# Side-chain changes in a nanobody directed at a UPF0235 protein

The target is UPF0235 protein BAJALOKI3v1_510002 from Candidatus Lokiarchaeota archaeon.

Target sequence: MSYIEKKTEKSYILTIYVKPNSHHQKIEQDGKFLAVSLKSKARRNKANKELLRLLQKKLGINANQIKFLSGLYNEDKIIQIDFMESIDENQIAKRLLE

Starting nanobody, numbered sequentially along the chain: QVQLVESGGGLVQPGGSLRLSCAASRSISGSLLVGWYRQAPGKERESVASHFRNNATFYADSVKGRFTISRDNAKNTVYLQMNSLKPEDTAVYYCTTLSRSDTPQSWGQGTQVTVSS

Predicted complex (target, then binder):
């Protein structure tokens, strides 16, 4: 199983591990998880807000297209993304890792 | 690493039903998801049903309305109720869980479902 998986025609999940308190924001693959380094502290939803803004920018999507399925309050997360148009897994991966 | 054992497969006529079971060797309450996948000969494994920690469920479009994922906490068992089965549902069915601590992900032998007249 990959860190990105199609669940329905336009819905994907991302399996993510967040590293808060990082010097630089970055996204990299780490096995079956997407490792996301964030500058924010983990507390009080700051890291979650930063994560959501980063995903919106990288994928060209709006906040209402993203929801947490697992790990809202944990470093290990599963996030649902609903695209408006068909997009394949490789295109999503390219946007995230570039 | 968690051990998962699937059972309940078999040969069934189109329109029939089967209930698959997945017994886990330890609690899966901490898993990010539990799910059922299937693989037909010559095809890639595909997600069939998923259950997440926020209790959301997802189903492949091809099975929505016919299949139901559920669990029995007392038995540490995940179920897949499969109704209105079609020949295209023929595959080996696998259950799985996902957590960072159980990497690499475990797969059992699966349970064969064959839908044929």
């Amino acid at each position: 199983m990959s860190y990105i998986e199609k669940k329905t025609e336009k819905s994907y999940i991302l399996t993510i591990y967040v590293k808060p308190n990082s010097h630089h924001q970055k996204i990299e693959q780490d096995g079956k998880f997407l490792a996301v380094s964030l500058k924010s502290k983990a507390r009080r939803n700051k890291a979650n807000k930063e994560l959501l803004r980063l995903l919106q920018k990288k994928l060209g999507i709006n906040a209402n297209q993203i929801k947490f399925l697992s790990g809202l309050y944990n470093e290990d997360k599963i996030i649902q993304i609903d695209f408006m148009e068909s997009i394949d897994e490789n295109q999503i991966a390219k946007r995230l890792l570039e | 690493q968690v051990q998962l054992v699937e059972s309940g497969g078999g040969l069934v006529q189109p329109g029939g039903s089967l209930r698959l079971s997945c017994a886990a060797s330890r609690s899966i309450s901490g898993s990010l998801l539990v799910g059922w996948y299937r693989q037909a000969p010559g095809k890639e494994r595909e997600s069939v049903a998923s259950h997440f920690r926020n209790n959301a469920t997802f189903y492949a479009d091809s099975v929505k309305g016919r299949f139901t994922i559920s669990r029995d906490n007392a038995k540490n068992t995940v179920y897949l109720q499969m109704n209105s089965l079609k020949p295209e549902d023929t595959a080996v069915y696998y259950c799985t869980t996902l957590s960072r601590s159980d990497t690499p992900q475990s797969w059992g032998q699966g349970t064969q479902v064959t839908v044929s007249s």

All structures and outcomes here are computed predictions, not laboratory measurements.

## Leucine 32 to tyrosine, leucine 33 to alanine, asparagine 55 to aspartate

In the binder's CDR1, Leu32 lies against target Phe33, Ser70, Asp76 and Ile78, and Leu33 also meets Ile78; Asn55 in CDR2 has no steady partner. The variant is predicted to bind far more weakly than the starting design. No reliable placement emerges, perhaps because nonpolar packing around target Ile78 is disturbed.

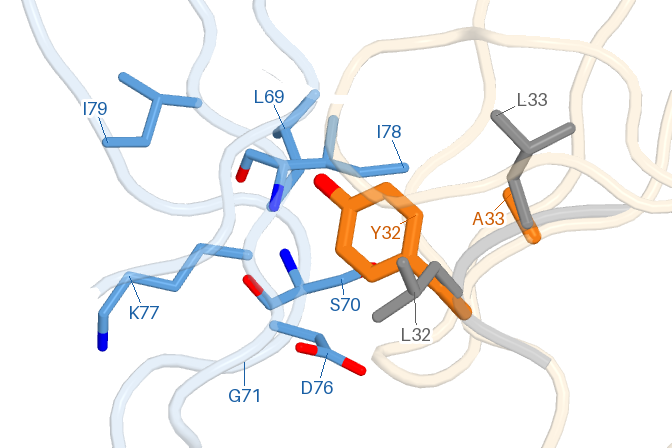
Leucine 32 to tyrosine and leucine 33 to alanine on the earlier pose, with old side chains gray, new ones orange and target residues, including Ser70 and Ile78, blue. Only one of the repeated predictions is pictured each time, with dashes for its possible hydrogen bonds; only those that persist from model to model count as bonds in the text.

## Leucine 33 to tyrosine, phenylalanine 58 to leucine, glutamine 105 to asparagine

Binder Leu33 touches target Ile78, Phe58 in CDR2 meets target Lys7, Leu69 and Gln80, and Gln105 in CDR3 reaches target Met1. Together the changes are predicted to strengthen binding greatly, and all are carried forward.

Tyr33 keeps the Ile78 contact and adds a hydrogen bond to target Glu5. Leu58 retains Lys7 and Gln80, Asn105 makes no lasting contact, and binder Asp61 gains a hydrogen bond to the target's Glu9 backbone. A hydroxyl-bearing ring plausibly suits this partly nonpolar, partly charged surface, although its contribution is not isolated.

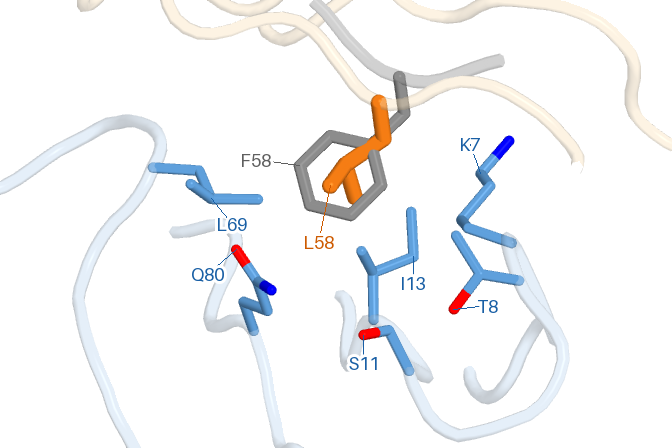
Phenylalanine 58 to leucine beside target Lys7, Leu69 and Gln80.

## Leucine 32 to tyrosine, leucine 58 to glycine, arginine 100 to proline

Binder Leu32 and Arg100, in CDR3, share target Phe33 and Asp76, while Leu58 meets target Lys7 and Gln80. Against the best design so far, predicted binding weakens sharply. The docking is uncertain, but proline cannot keep arginine's salt bridge to Asp76, and glycine has no side chain to pack.

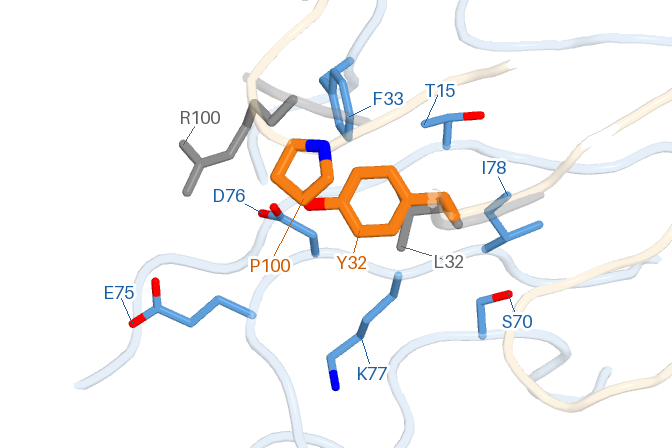
Leucine 32 to tyrosine and arginine 100 to proline, overlaid near target Phe33 and Asp76.

## Arginine 53 to tyrosine, tyrosine 59 to glutamine

In CDR2, Arg53 rests against target Ser70 with a backbone hydrogen bond, and Tyr59 only grazes target Lys7 and Thr8. This pair is predicted to improve binding, giving a new best design so far.

Both replacements keep the old contacts, so these do not explain the gain. Elsewhere, binder Tyr33 now touches and hydrogen-bonds to target Lys7, and binder Thr103 meets target Lys32, suggesting a small resettling of the interface.

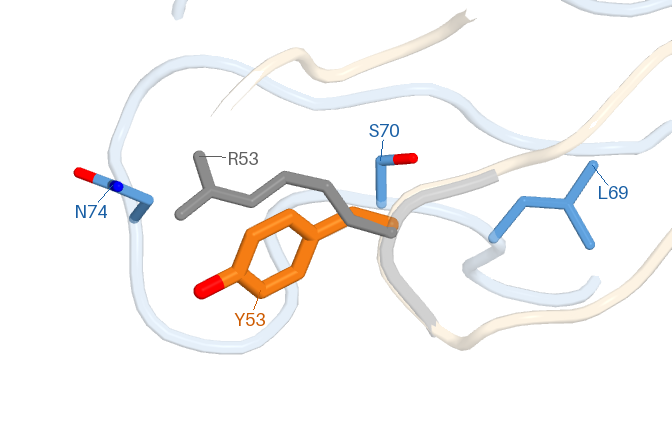
Arginine 53 to tyrosine near target Leu69, Ser70 and Asn74.

## Leucine 58 to tyrosine, arginine 100 to glycine

Binder Leu58 contacts target Lys7 and Gln80; Arg100 lies along target Tyr17 and Phe33 and now forms salt bridges with Glu75 and Asp76. A large loss of binding is predicted, with no dependable pose. Glycine forfeits the charge pairing, and tyrosine may fit poorly at position 58.

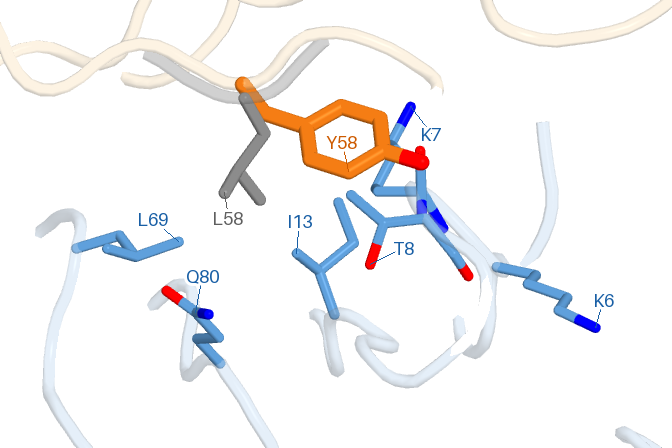
Leucine 58 to tyrosine, overlaid near target Lys7 and Gln80.

## Serine 50 to threonine, phenylalanine 52 to arginine, asparagine 54 to glycine

Within CDR2, Ser50 hydrogen-bonds to target Lys7, Phe52 covers target Ile13, Leu69 and Ile78, and Asn54 pairs backbones with Leu69. The changes are predicted to impair binding severely. The complex is unresolved, though a charge on that hydrophobic patch is a likely cost.

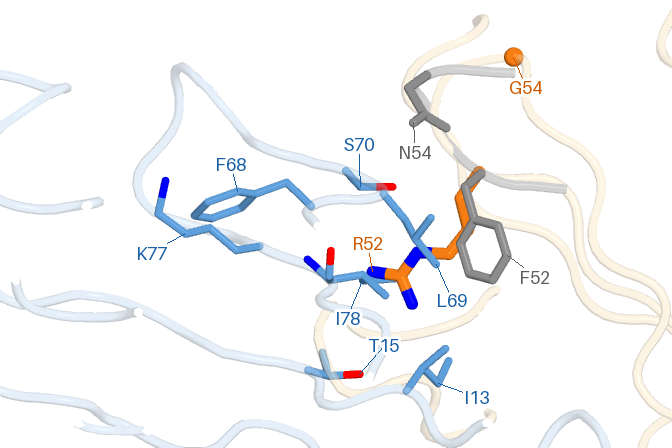
Phenylalanine 52 to arginine and asparagine 54 to glycine, overlaid near target Ile13, Leu69 and Ile78.

## Serine 50 to asparagine, phenylalanine 52 to methionine, tyrosine 53 to serine

These binder positions meet the target's Lys7, hydrophobic patch and Ser70, respectively. Predicted binding is much weaker. Asn50 still bonds to Lys7, but Met52 touches target Ser70 and Ile78 while missing Ile13 and Leu69, and Ser53 scarcely reaches Ser70. Binder Leu32 also loses Ser70, and Tyr33 its hydrogen bond to Lys7, so the CDR2 rings may help seat CDR1.

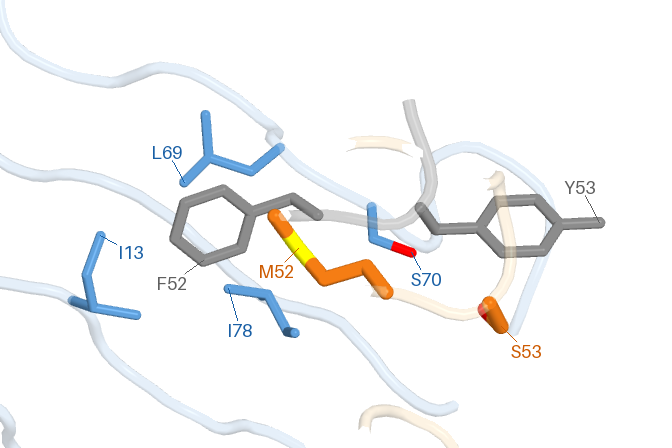
Phenylalanine 52 to methionine and tyrosine 53 to serine beside target Leu69, Ser70 and Ile78.

## Leucine 32 to tryptophan, tyrosine 33 to lysine

Both CDR1 residues touch target Ile78, and Tyr33 bonds to target Lys7. The variant is predicted to weaken binding greatly and cannot be placed reliably. Tryptophan may be too bulky, and lysine may repel Lys7.

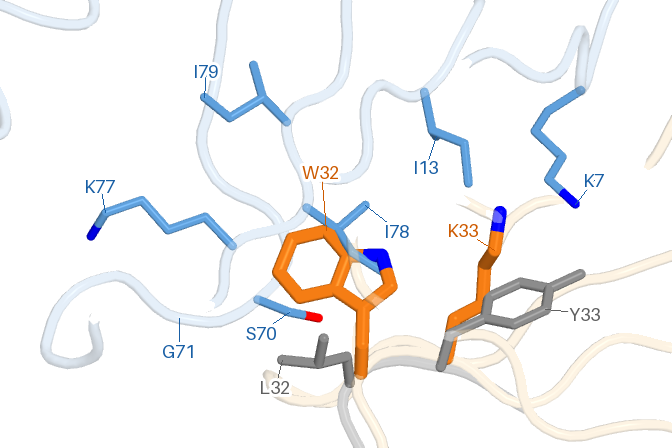
Leucine 32 to tryptophan and tyrosine 33 to lysine, overlaid near target Lys7 and Ile78.

## Leucine 32 to methionine, tyrosine 53 to glycine

Binder Leu32 and Tyr53 each hold target Ser70 through packing and a backbone hydrogen bond. Modelled binding suffers badly, leaving the arrangement uncertain. More flexible residues may support those bonds less well.

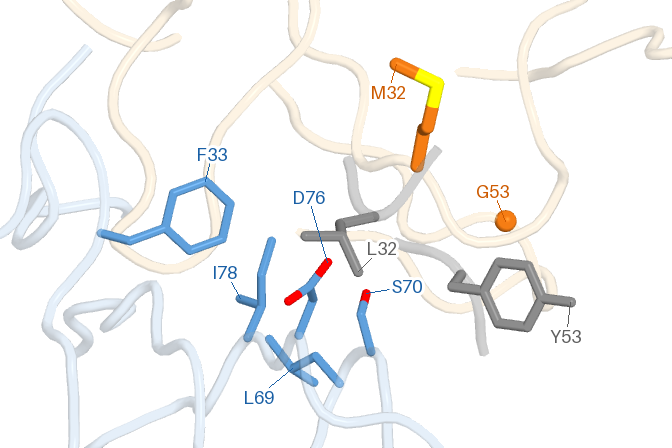
Leucine 32 to methionine and tyrosine 53 to glycine, overlaid near target Phe33 and Ser70.

## Tyrosine 33 to tryptophan, tyrosine 53 to phenylalanine, arginine 100 to asparagine

The binder's Tyr33 bonds to target Lys7, Tyr53 meets target Ser70, and Arg100 pairs with target Glu75 and Asp76. Severely impaired binding is predicted, without a trustworthy pose. Losing Tyr33's hydroxyl or Arg100's charge could each contribute.

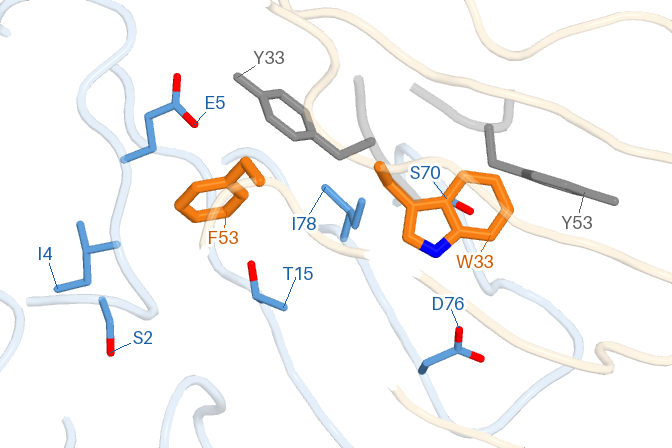
Tyrosine 33 to tryptophan and tyrosine 53 to phenylalanine near target Glu5, Ser70 and Ile78.

## Tyrosine 53 to arginine, leucine 58 to tyrosine, arginine 100 to serine

These binder residues contact target Ser70, Lys7 and the acidic Glu75–Asp76 pair, respectively. The combination is predicted to weaken binding markedly, and no clear docking emerges. Earlier designs docked with Arg53, so suspicion falls more on the other changes.

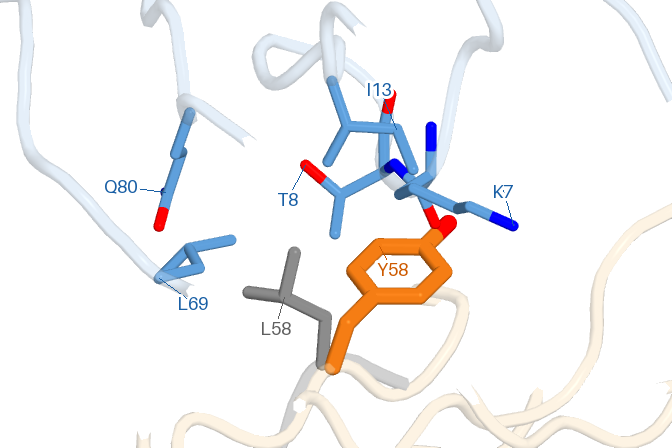
Leucine 58 to tyrosine, overlaid near target Lys7, Leu69 and Gln80.

## Serine 50 to threonine, tyrosine 53 to phenylalanine, arginine 100 to glutamate

Binder Ser50 bonds to target Lys7, Tyr53 adjoins target Ser70, and Arg100 engages the acidic pair. Predicted binding falls steeply. New contacts are unclear, but glutamate facing acidic residues is a likelier cause than the conservative changes.

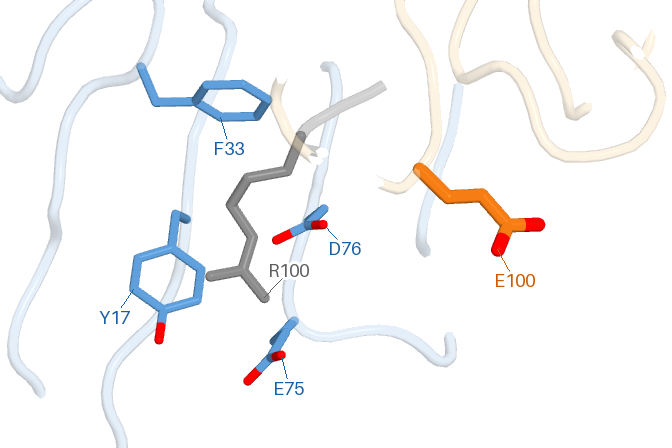
Arginine 100 to glutamate, overlaid near target Glu75 and Asp76.

## Tyrosine 33 to leucine, leucine 58 to phenylalanine

Binder Tyr33 touches target Met1, Lys7 and Ile78, and Leu58 touches target Lys7 and Gln80. Restoring the starting residues is predicted to impair binding greatly. Leu33 loses Lys7, Phe58 lacks the Gln80 contact, and binder Thr103 leaves target Lys32. This suggests that positions 33 and 58 drove much of the earlier gain, without separating their roles.

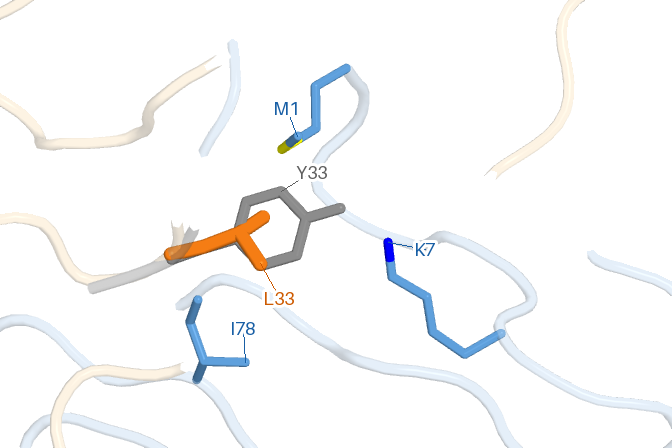
Tyrosine 33 to leucine beside target Met1, Lys7 and Ile78.

## Tyrosine 33 to glutamine, asparagine 54 to methionine

The binder's Tyr33 spans target Lys7 and Ile78, while Asn54 lies along target Leu69. Binding is expected to be far weaker, and the pose is indeterminate. Glutamine can hydrogen-bond but may pack less well than a ring, and methionine could disturb the backbone pairing.

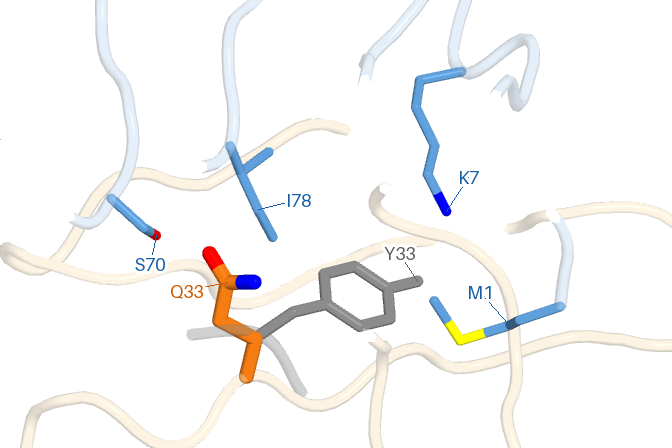
Tyrosine 33 to glutamine, overlaid near target Lys7 and Ile78.

## Serine 50 to lysine, arginine 100 to asparagine

Binder Ser50 bonds to target Lys7, and Arg100 to the acidic pair. The prediction is a large weakening of binding. The nanobody docks differently: Lys50 forms a salt bridge with target Asp76, and Asn100 has no stable partner. A positive charge elsewhere apparently cannot replace Arg100 here.

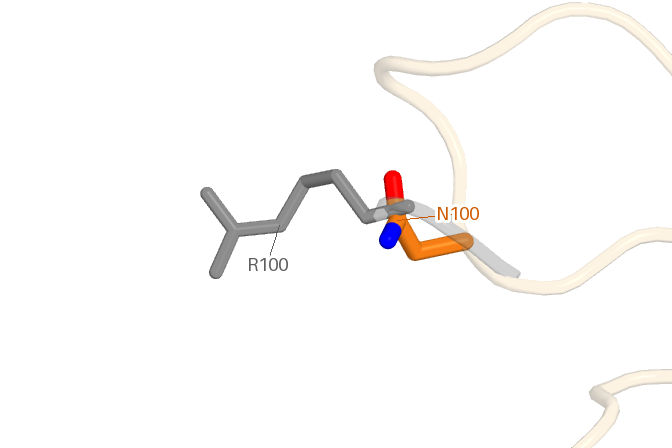
Arginine 100 to asparagine, with the old binder laid onto the new pose and no target residue near enough to draw.

## Tyrosine 33 to arginine, glutamine 59 to serine

Binder Tyr33 bonds to target Lys7, which Gln59 only brushes. These changes are predicted to impair binding heavily. No convincing complex forms, possibly because arginine repels Lys7.

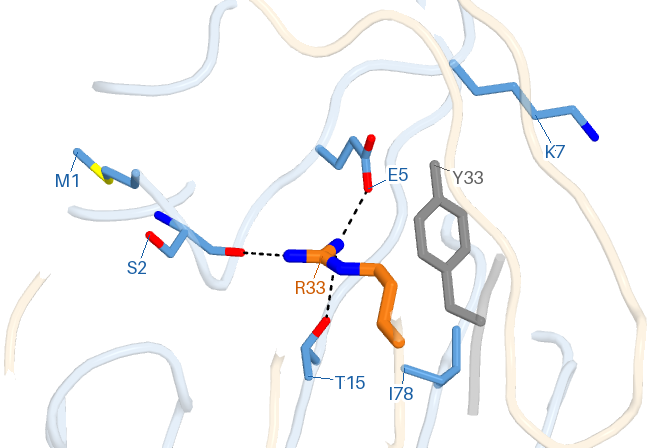
Tyrosine 33 to arginine near target Glu5, Lys7 and Ile78.

## What the predictions favor

The best design overall combines leucine 33 to tyrosine, arginine 53 to tyrosine, phenylalanine 58 to leucine, tyrosine 59 to glutamine and glutamine 105 to asparagine. It is predicted to bind far more strongly than the starting design.

Final sequence: QVQLVESGGGLVQPGGSLRLSCAASRSISGSLYVGWYRQAPGKERESVASHFYNNATLQADSVKGRFTISRDNAKNTVYLQMNSLKPEDTAVYYCTTLSRSDTPNSWGQGTQVTVSS

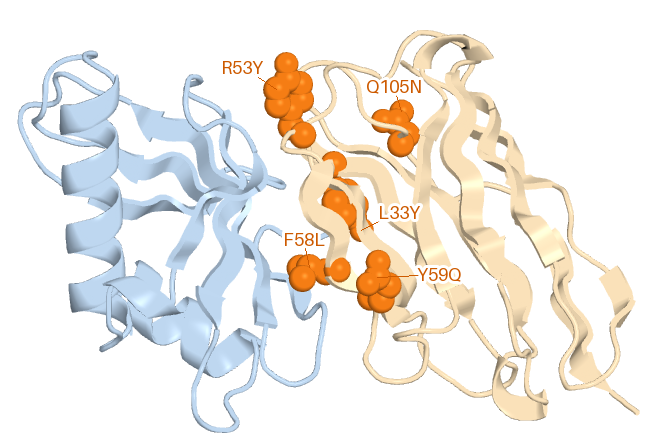
The final complex, with the target pale blue, the binder pale orange and changed side chains as orange spheres.

The predictions favor nonpolar binder residues, Leu32 and Phe52, around target Ile78, with backbone hydrogen bonds from positions 32, 53 and 54 to target Ser70 or Leu69. Target Lys7 is best served by neutral hydrogen-bonding partners: binder Tyr33, Ser50 and the unvaried framework residues Tyr37 and Ser47. The binder also fares best with leucine at 58, tyrosine at 53 and a long, positive arginine at 100 facing target Glu75 and Asp76.

The predictions disfavor positive charge at binder positions 33, 50 and 52, larger rings at 32 and 58, glycine at contact positions, and loss of Arg100. Because every variant combines changes, these preferences for individual positions remain inferences.